# Nanobody substitutions at a helix and loop site on a Bacteroidota protein

A loop glutamate marks this site, lying just ahead of a helix that presents further glutamates, an alanine and a tyrosine. The target is a mannosyl-glycoprotein endo-beta-N-acetylglucosamidase-like domain-containing protein from Bacteroidota, and the binder is a 113-residue nanobody. All structures and binding effects described here are computed predictions, not laboratory measurements.

Target sequence: MKKIVFALLLLVFNQSVQSQQSNKPKLQAMYDAIKAAGILHPDFVMAQCIQETGWLSCKKCCLRYHNLFGFYIKGNKCKKFESDEECIAYYKTWQDKRYTKWRKKHPKADYYHFLKSVGYATGDKYTAELKPKVAWVRKNLKL

Starting nanobody: DVQLQASGGGSVQAGGSLRLSCVASQNISRFLLFGWYRQVPGSQRERVALIFATSPKYAGSVEGRFTISRDNAKNSIYLQMNNLKPEDSAVYYCRAFSDETYWGQGTQVTVSS

A model of the two together, with the target as the first chain:
């Protein structure tokens, strides 16, 4: 019984780590698509994607609607997209409309301050959770 | 505020080819995403192809037979359709997307056996 339980716990732990490692090609492909769109701060935006989708693996989040960045509409409903590419194009257009003017008025502020300013994150918990994911992107995904 | 004009449809025998064109009223370089869709009466429009920046993707039913392309200098998106089958008969629509969707008028493709 103890040996069987210990082996099952090791298998569950190894499968969780292996699932993150097996997702790396999908994460890299997503990062490449974000960069190809000309999205500014692509490392930060990839980290938003990771946070909003649980490393592209969540089953009960907006990812089921190709919603990579947690866009919500009236009534706390996920915005629905026909594809990942549609969502990325939407983000680029949103960033161009909102960030370009904002950064001229706030030249020393980073992208975290921008995200707070537009109500994307309303507390310090979002930023604190995002920072390790930005670091992970910079270390683990190719430019 | 962008207008799309789709053309190049017609009648062709099975195994034939057609080239669809979609001409935009504005510079298409501002759009990351274009698509070709098709619809038969009584069904929803289905996506046939998309091009994201320069990267195409296809529905499985047309992969290897159809090619989507864009020419920014001509403000045009194309769909080259080869080895056409009767099940490819539909009205074809082009689509541009940014944060809103823009549709072209349809062009009829009819493939006879």
């Amino acid at each position: 019984m103890k040996k069987i339980v210990f082996a099952l716990l090791l298998l569950v732990f190894n499968q969780s780590v292996q699932s993150q490692q097996s997702n790396k090609p999908k994460l890299q492909a997503m990062y490449d698509a974000i960069k190809a769109a000309g999205i500014l701060h692509p490392d930060f935006v990839m980290a938003q994607c990771i946070q909003e989708t649980g490393w592209l693996s969540c089953k009960k989040c907006c990812l089921r609607y190709h919603n990579l960045f947690g866009f919500y509409i009236k009534g706390n409903k996920c915005k629905k997209f026909e594809s990942d590419e549609e969502c990325i194009a939407y983000y680029k257009t949103w960033q161009d409309k909102r960030y370009t003017k904002w950064r001229k008025k706030h030249p020393k502020a980073d992208y975290y301050h921008f995200l707070k300013s537009v109500g994307y994150a309303t507390g310090d918990k979002y930023t604190a959770e995002l920072k390790p994911k930005v670091a992970w992107v910079r270390k683990n995904l190719k430019l | 505020d962008v207008q799309l004009q789709a053309s190049g449809g017609g009648s062709v025998q099975a195994g034939g080819s057609l080239r669809l064109s979609c001409v935009a009223s504005q510079n298409i370089s501002r759009f990351l995403l274009f698509g070709w869709y098709r619809q038969v009466p009584g069904s929803q429009r289905e996506r046939v192809a998309l091009i994201f920046a320069t990267s195409p993707k296809y529905a499985g039913s047309v992969e290897g037979r159809f090619t989507i392309s864009r020419d920014n200098a001509k403000n045009s998106i194309y769909l080259q359709m080869n080895n056409l089958k009767p099940e490819d008969s539909a009205v074809y629509y082009c689509r541009a997307f940014s944060d809103e969707t823009y549709w072209g008028q349809g062009t009829q493709v009819t493939v006879s056996s």

Numbering is sequential along each chain and follows no antibody scheme. The loop glutamate, E82, meets binder Y37, R47 and R95. Binder L32, L33, F52 and F97 rest against the adjoining helix, while binder K57 and D99 form salt bridges with target E85 and K97, respectively. Each step modifies the running best, initially the starting nanobody, and its substitutions are kept only if the prediction improves.

## Contacts along the target helix

Step 1 introduces L32Y and L33A in CDR1, and the predicted effect on binding is a large reduction. Binder L32 originally lies against target A37, A89 and K92, and L33 against E85 and E86. The variant has no reliable placement. Tyrosine may crowd one spot while alanine underfills the other.

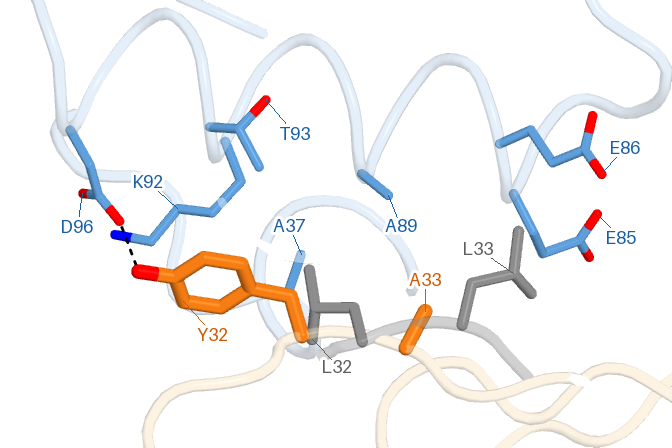
L32Y and L33A, with old side chains in gray, new ones in orange and target residues, including A37, E85, E86 and K92, in blue. Only one of the repeated predictions is pictured each time, with dashes for its possible hydrogen bonds; the discussion ignores those that don't recur across predictions.

In the F52H and D99E variant of step 2, the binder's modelled hold is far weaker. F52, in CDR2, covers target A33, E85 and I88, while D99, in CDR3, touches Y90 and T93 beside its salt bridge. No dependable complex emerges, perhaps because histidine is too polar or glutamate too long.

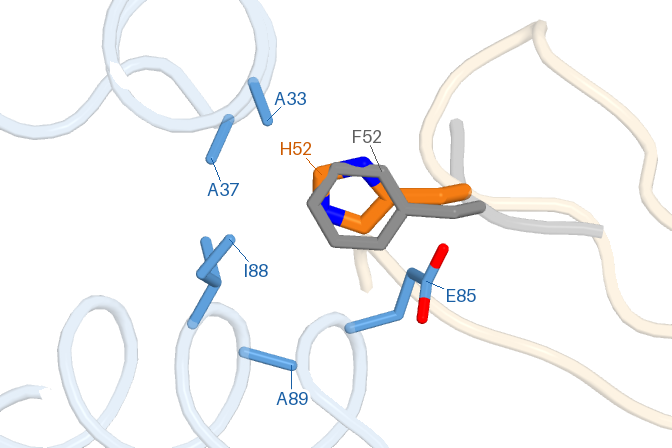
F52H near target A33, E85 and I88.

With L50I and F97R in step 3, predicted recognition of the target is much poorer than in the running best. Binder L50 only grazes target S83 and E85, whereas F97 sits on E86, A89 and Y90. The new geometry is uncertain, but losing the aromatic ring is a plausible cost.

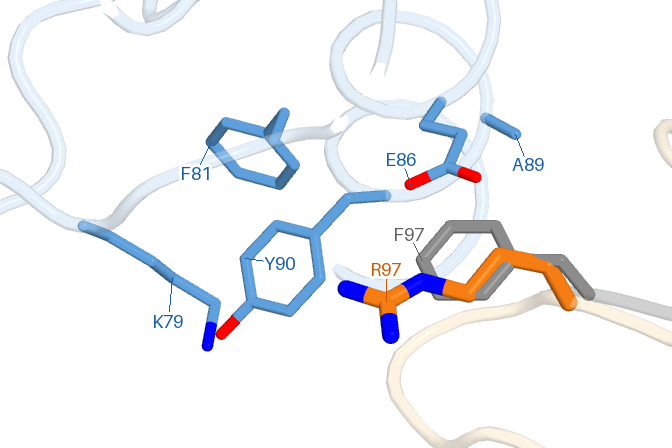
F97R near target F81, E86, A89 and Y90.

Step 4 combines L33F with D99T, and the computed effect is a sharp drop in binding. Threonine cannot keep the salt bridge to target K97, and phenylalanine may be too bulky against target E85 and E86. Without a trustworthy pose, either could be responsible.

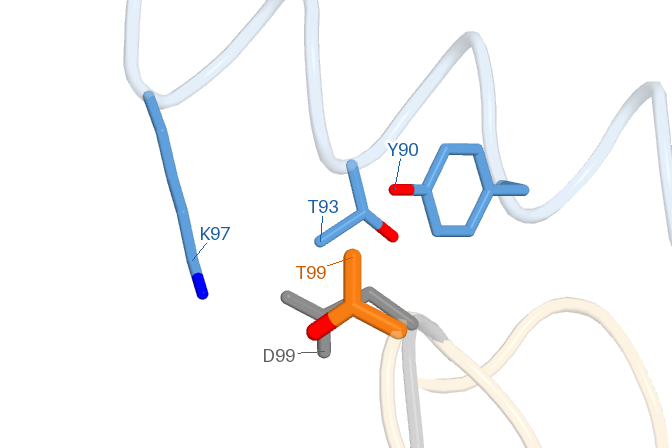
D99T beside target Y90, T93 and K97.

In step 5, L32T and L33F leave the binder with a much weaker predicted hold. The variant cannot be positioned with confidence. Threonine offers target A37 and A89 less nonpolar surface than leucine, which may compound any crowding at binder position 33.

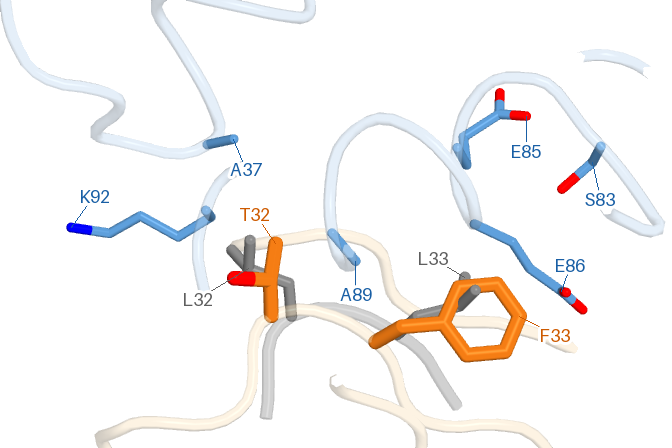
L32T and L33F with target A37, E85, E86, A89 and K92.

For R95L and S98M in step 6, modelled recognition is far poorer. Binder R95 pairs with target E82 and E86, while S98 only skims the helix. The new contacts are unresolved, but removing a positive charge from this acidic patch seems the likelier cause.

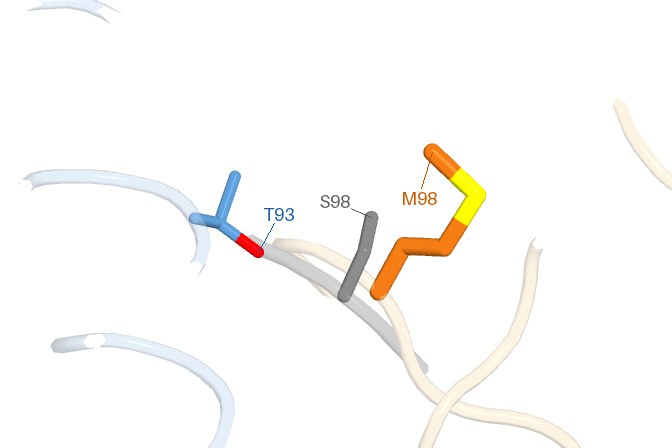
S98M beside target T93.

## Around the target's A37, A89 and T93

The predicted effect of L32I and S98I in step 7 is a large reduction in binding. Binder I32 keeps target A37 and A89 but loses K92, while I98 gains packing and a backbone hydrogen bond with target T93. Binder L33 and L50 also add packing. These gains are apparently outweighed, as binder R47 loses its salt bridge to E82 and D99 its contact with Y90.

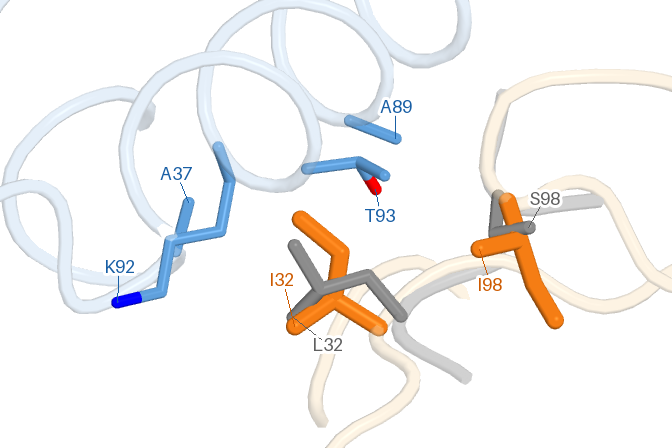
L32I and S98I with target A37, A89, K92 and T93.

In the L32G and F97G variant of step 8, the expected hold is far weaker. Glycine removes side chains that meet target A89 and its neighbors, and it may also loosen both loops. No convincing bound arrangement results.

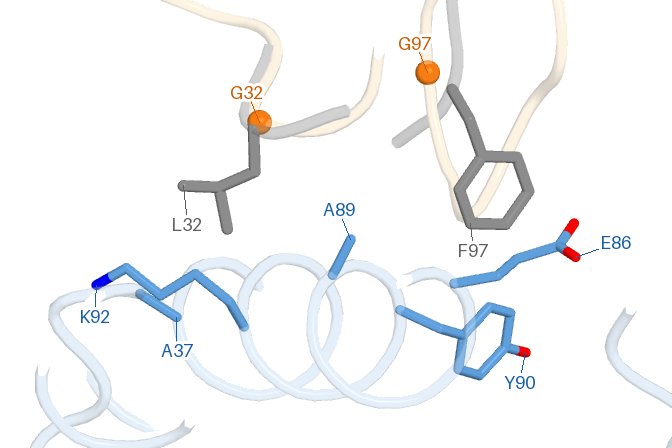
L32G and F97G, laid onto the earlier design's pose, with target A37, E86, A89, Y90 and K92.

With L32H and F52Q in step 9, computed recognition falls far below the running best. Binder H32 keeps target K92 and hydrogen bonds to D96, but leaves A37 and A89. Binder Q52 trades the ring's packing for contact with A37 and a hydrogen bond to the E85 backbone.

Although binder L33 and L50 gain packing, K57 stops packing against E85, and target E82 loses its hydrogen bond from Y37 and its salt bridge from R47. The new polar contacts appear to be poor compensation.

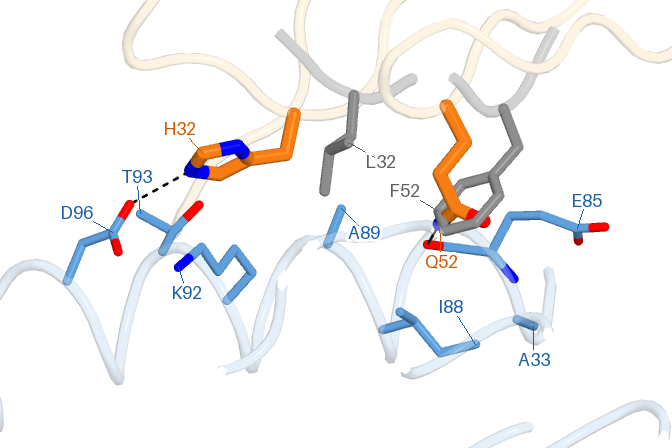
F52Q and L32H with target A33, E85, I88, K92 and D96.

## The target's E85 and T93

Step 10 introduces L50M and S98D, and the predicted effect on binding is an improvement. Both positions previously made only marginal contact. Binder M50 now lies against target E85, and D98 rests on target T93 and forms a backbone hydrogen bond to it. Binder F52 gives up packing with A33, and K57 with E85.

Isoleucine made the same T93 contacts in step 7, so they do not require aspartate; here they come with the E82 interactions intact. Neither substitution can be credited alone, and both are carried forward.

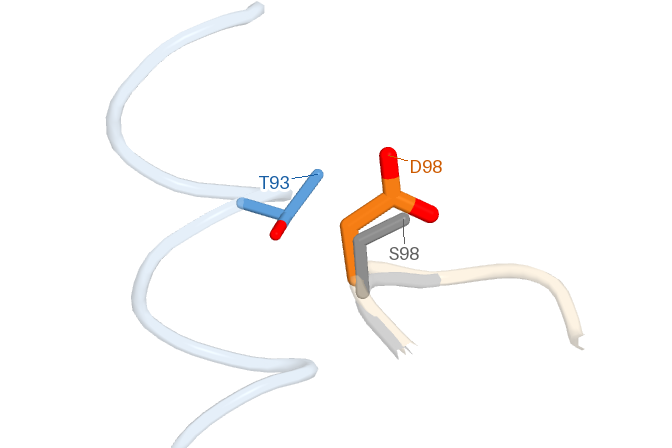
S98D beside target T93.

In the L33H and D99S variant of step 11, the modelled hold is much weaker than in the new running best. Serine gives up the charge that pairs with target K97, and histidine replaces the leucine lying on target E85 and E86. Either may explain why the pose becomes uncertain.

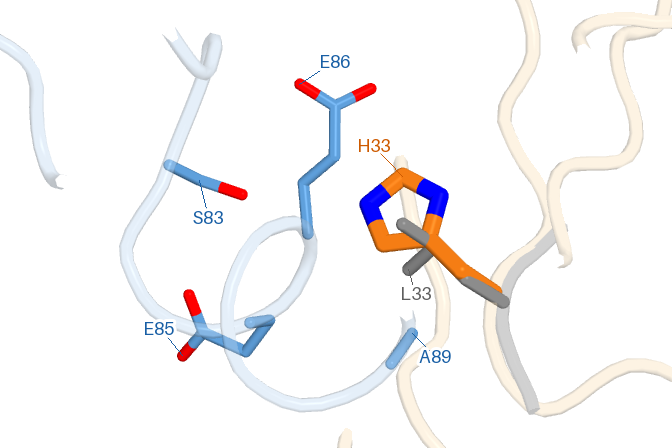
L33H near target S83, E85, E86 and A89.

With L33D alone in step 12, predicted recognition is far poorer. No reliable complex is obtained, but the loss can be assigned to one position. Leucine probably fits against the aliphatic parts of target E85 and E86, whereas aspartate offers less packing and would repel their carboxylates.

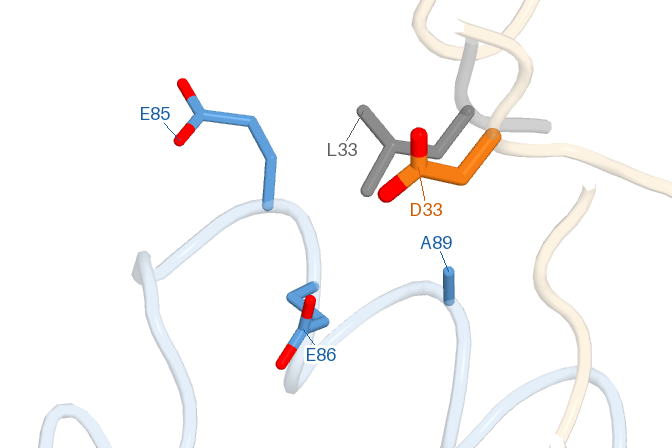
L33D facing target E85, E86 and A89.

Step 13 pairs L33A with F52H, and the computed effect is a large loss of binding. Binder L33 and F52 both meet target E85, with the ring extending to I88. Smaller or more polar replacements may leave this surface poorly covered, though the variant's placement is unclear.

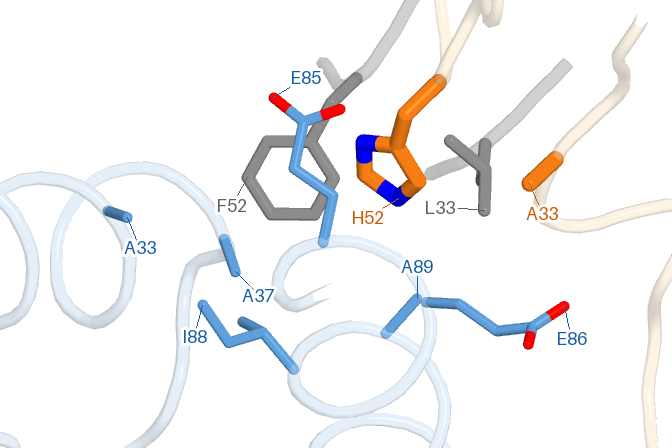
F52H and L33A with target A33, E85, E86 and I88.

In step 14, F52G and D99E give a far weaker predicted hold. Glycine removes the ring from target E85 and I88, and glutamate lengthens the side chain paired with target K97. The pose is unresolved. As in step 2, D99E accompanies the loss of F52, so its own effect is unknown.

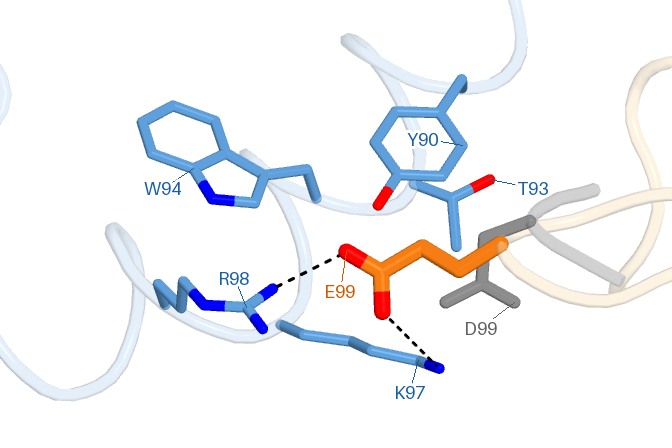
D99E near target Y90, T93, W94 and K97.

## The aromatic contacts and their surroundings

In the F97Y variant of step 15, predicted recognition is improved over the running best. Tyrosine keeps the ring's contacts with target E86, A89 and Y90, and binder F52 regains target A33. No hydrogen bond appears for the added hydroxyl, so the gain may reflect a subtle change in seating. F97Y is carried forward.

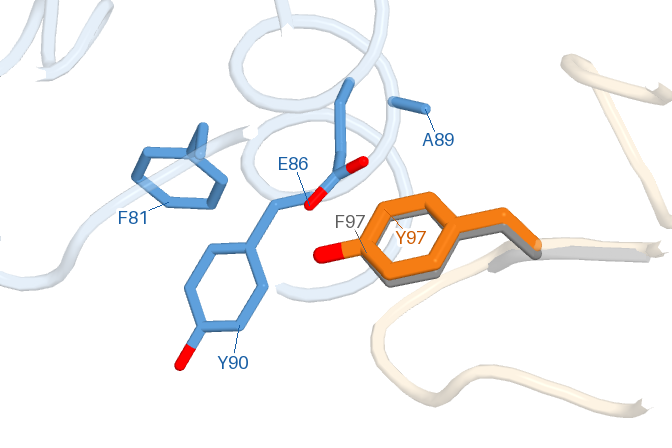
F97Y with target F81, E86, A89 and Y90.

The modelled effect of F52R and Y97K in step 16 is a large reduction in binding. The replaced rings cover target A33, I88, A89 and Y90 as well as E85 and E86, and the variant has no dependable pose. Positive charge near these glutamates apparently cannot stand in for aromatic packing.

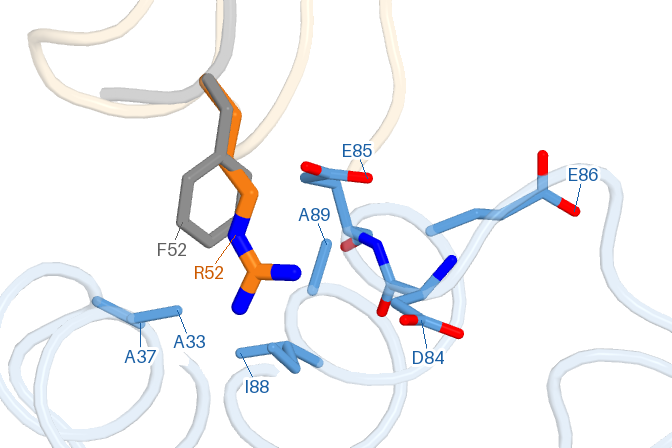
F52R, laid onto the earlier design's pose, near target A33, D84, E85 and I88.

In the A53V and T101S variant of step 17, the binder's predicted hold is stronger. Binder A53, in CDR2, only brushes target A36, and valine extends this faint contact to A37. Binder position 101, in CDR3, has no persistent target contact before or after. The contacts do not clearly explain the gain, and both substitutions are kept.

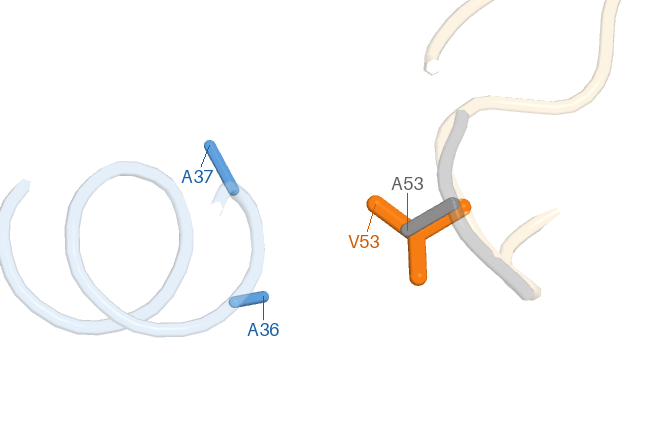
A53V beside target A36 and A37.

## The interface as a whole

The best design overall carries L50M, A53V, F97Y, S98D and T101S, and its predicted binding is far better than that of the starting nanobody. In its confidently modelled interface, binder Y97 contacts target E86 and A89 but no longer Y90, and D98 holds target T93 through the backbone hydrogen bond alone.

Final nanobody: DVQLQASGGGSVQAGGSLRLSCVASQNISRFLLFGWYRQVPGSQRERVAMIFVTSPKYAGSVEGRFTISRDNAKNSIYLQMNNLKPEDSAVYYCRAYDDESYWGQGTQVTVSS

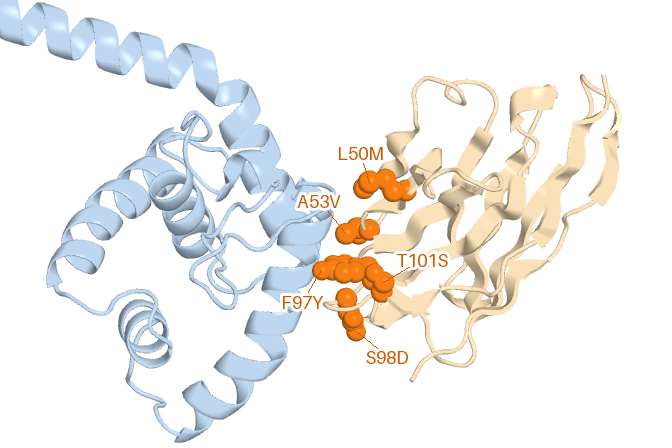
The final complex, with the target in pale blue, the binder in pale orange and side chains that differ from the start as orange spheres.

The predictions favor a binder that matches the target's charges: R47, R95 and a hydrogen-bonding Y37 around target E82, R95 also reaching E86, K57 at E85, and D99 opposite target K97. Between these pairs they favor leucines at binder positions 32 and 33, phenylalanine at 52 and an aromatic ring at 97, preferably tyrosine. Binder M50 with D98, and V53 with S101, are supported only as pairs.

The clearest thing to avoid is aspartate at binder position 33, facing the target's glutamates. Paired substitutions also argue, less directly, against reshaping the CDR1 leucines, replacing the rings at 52 and 97 with small, charged or strongly polar residues, and gaining new contacts at the expense of those around target E82.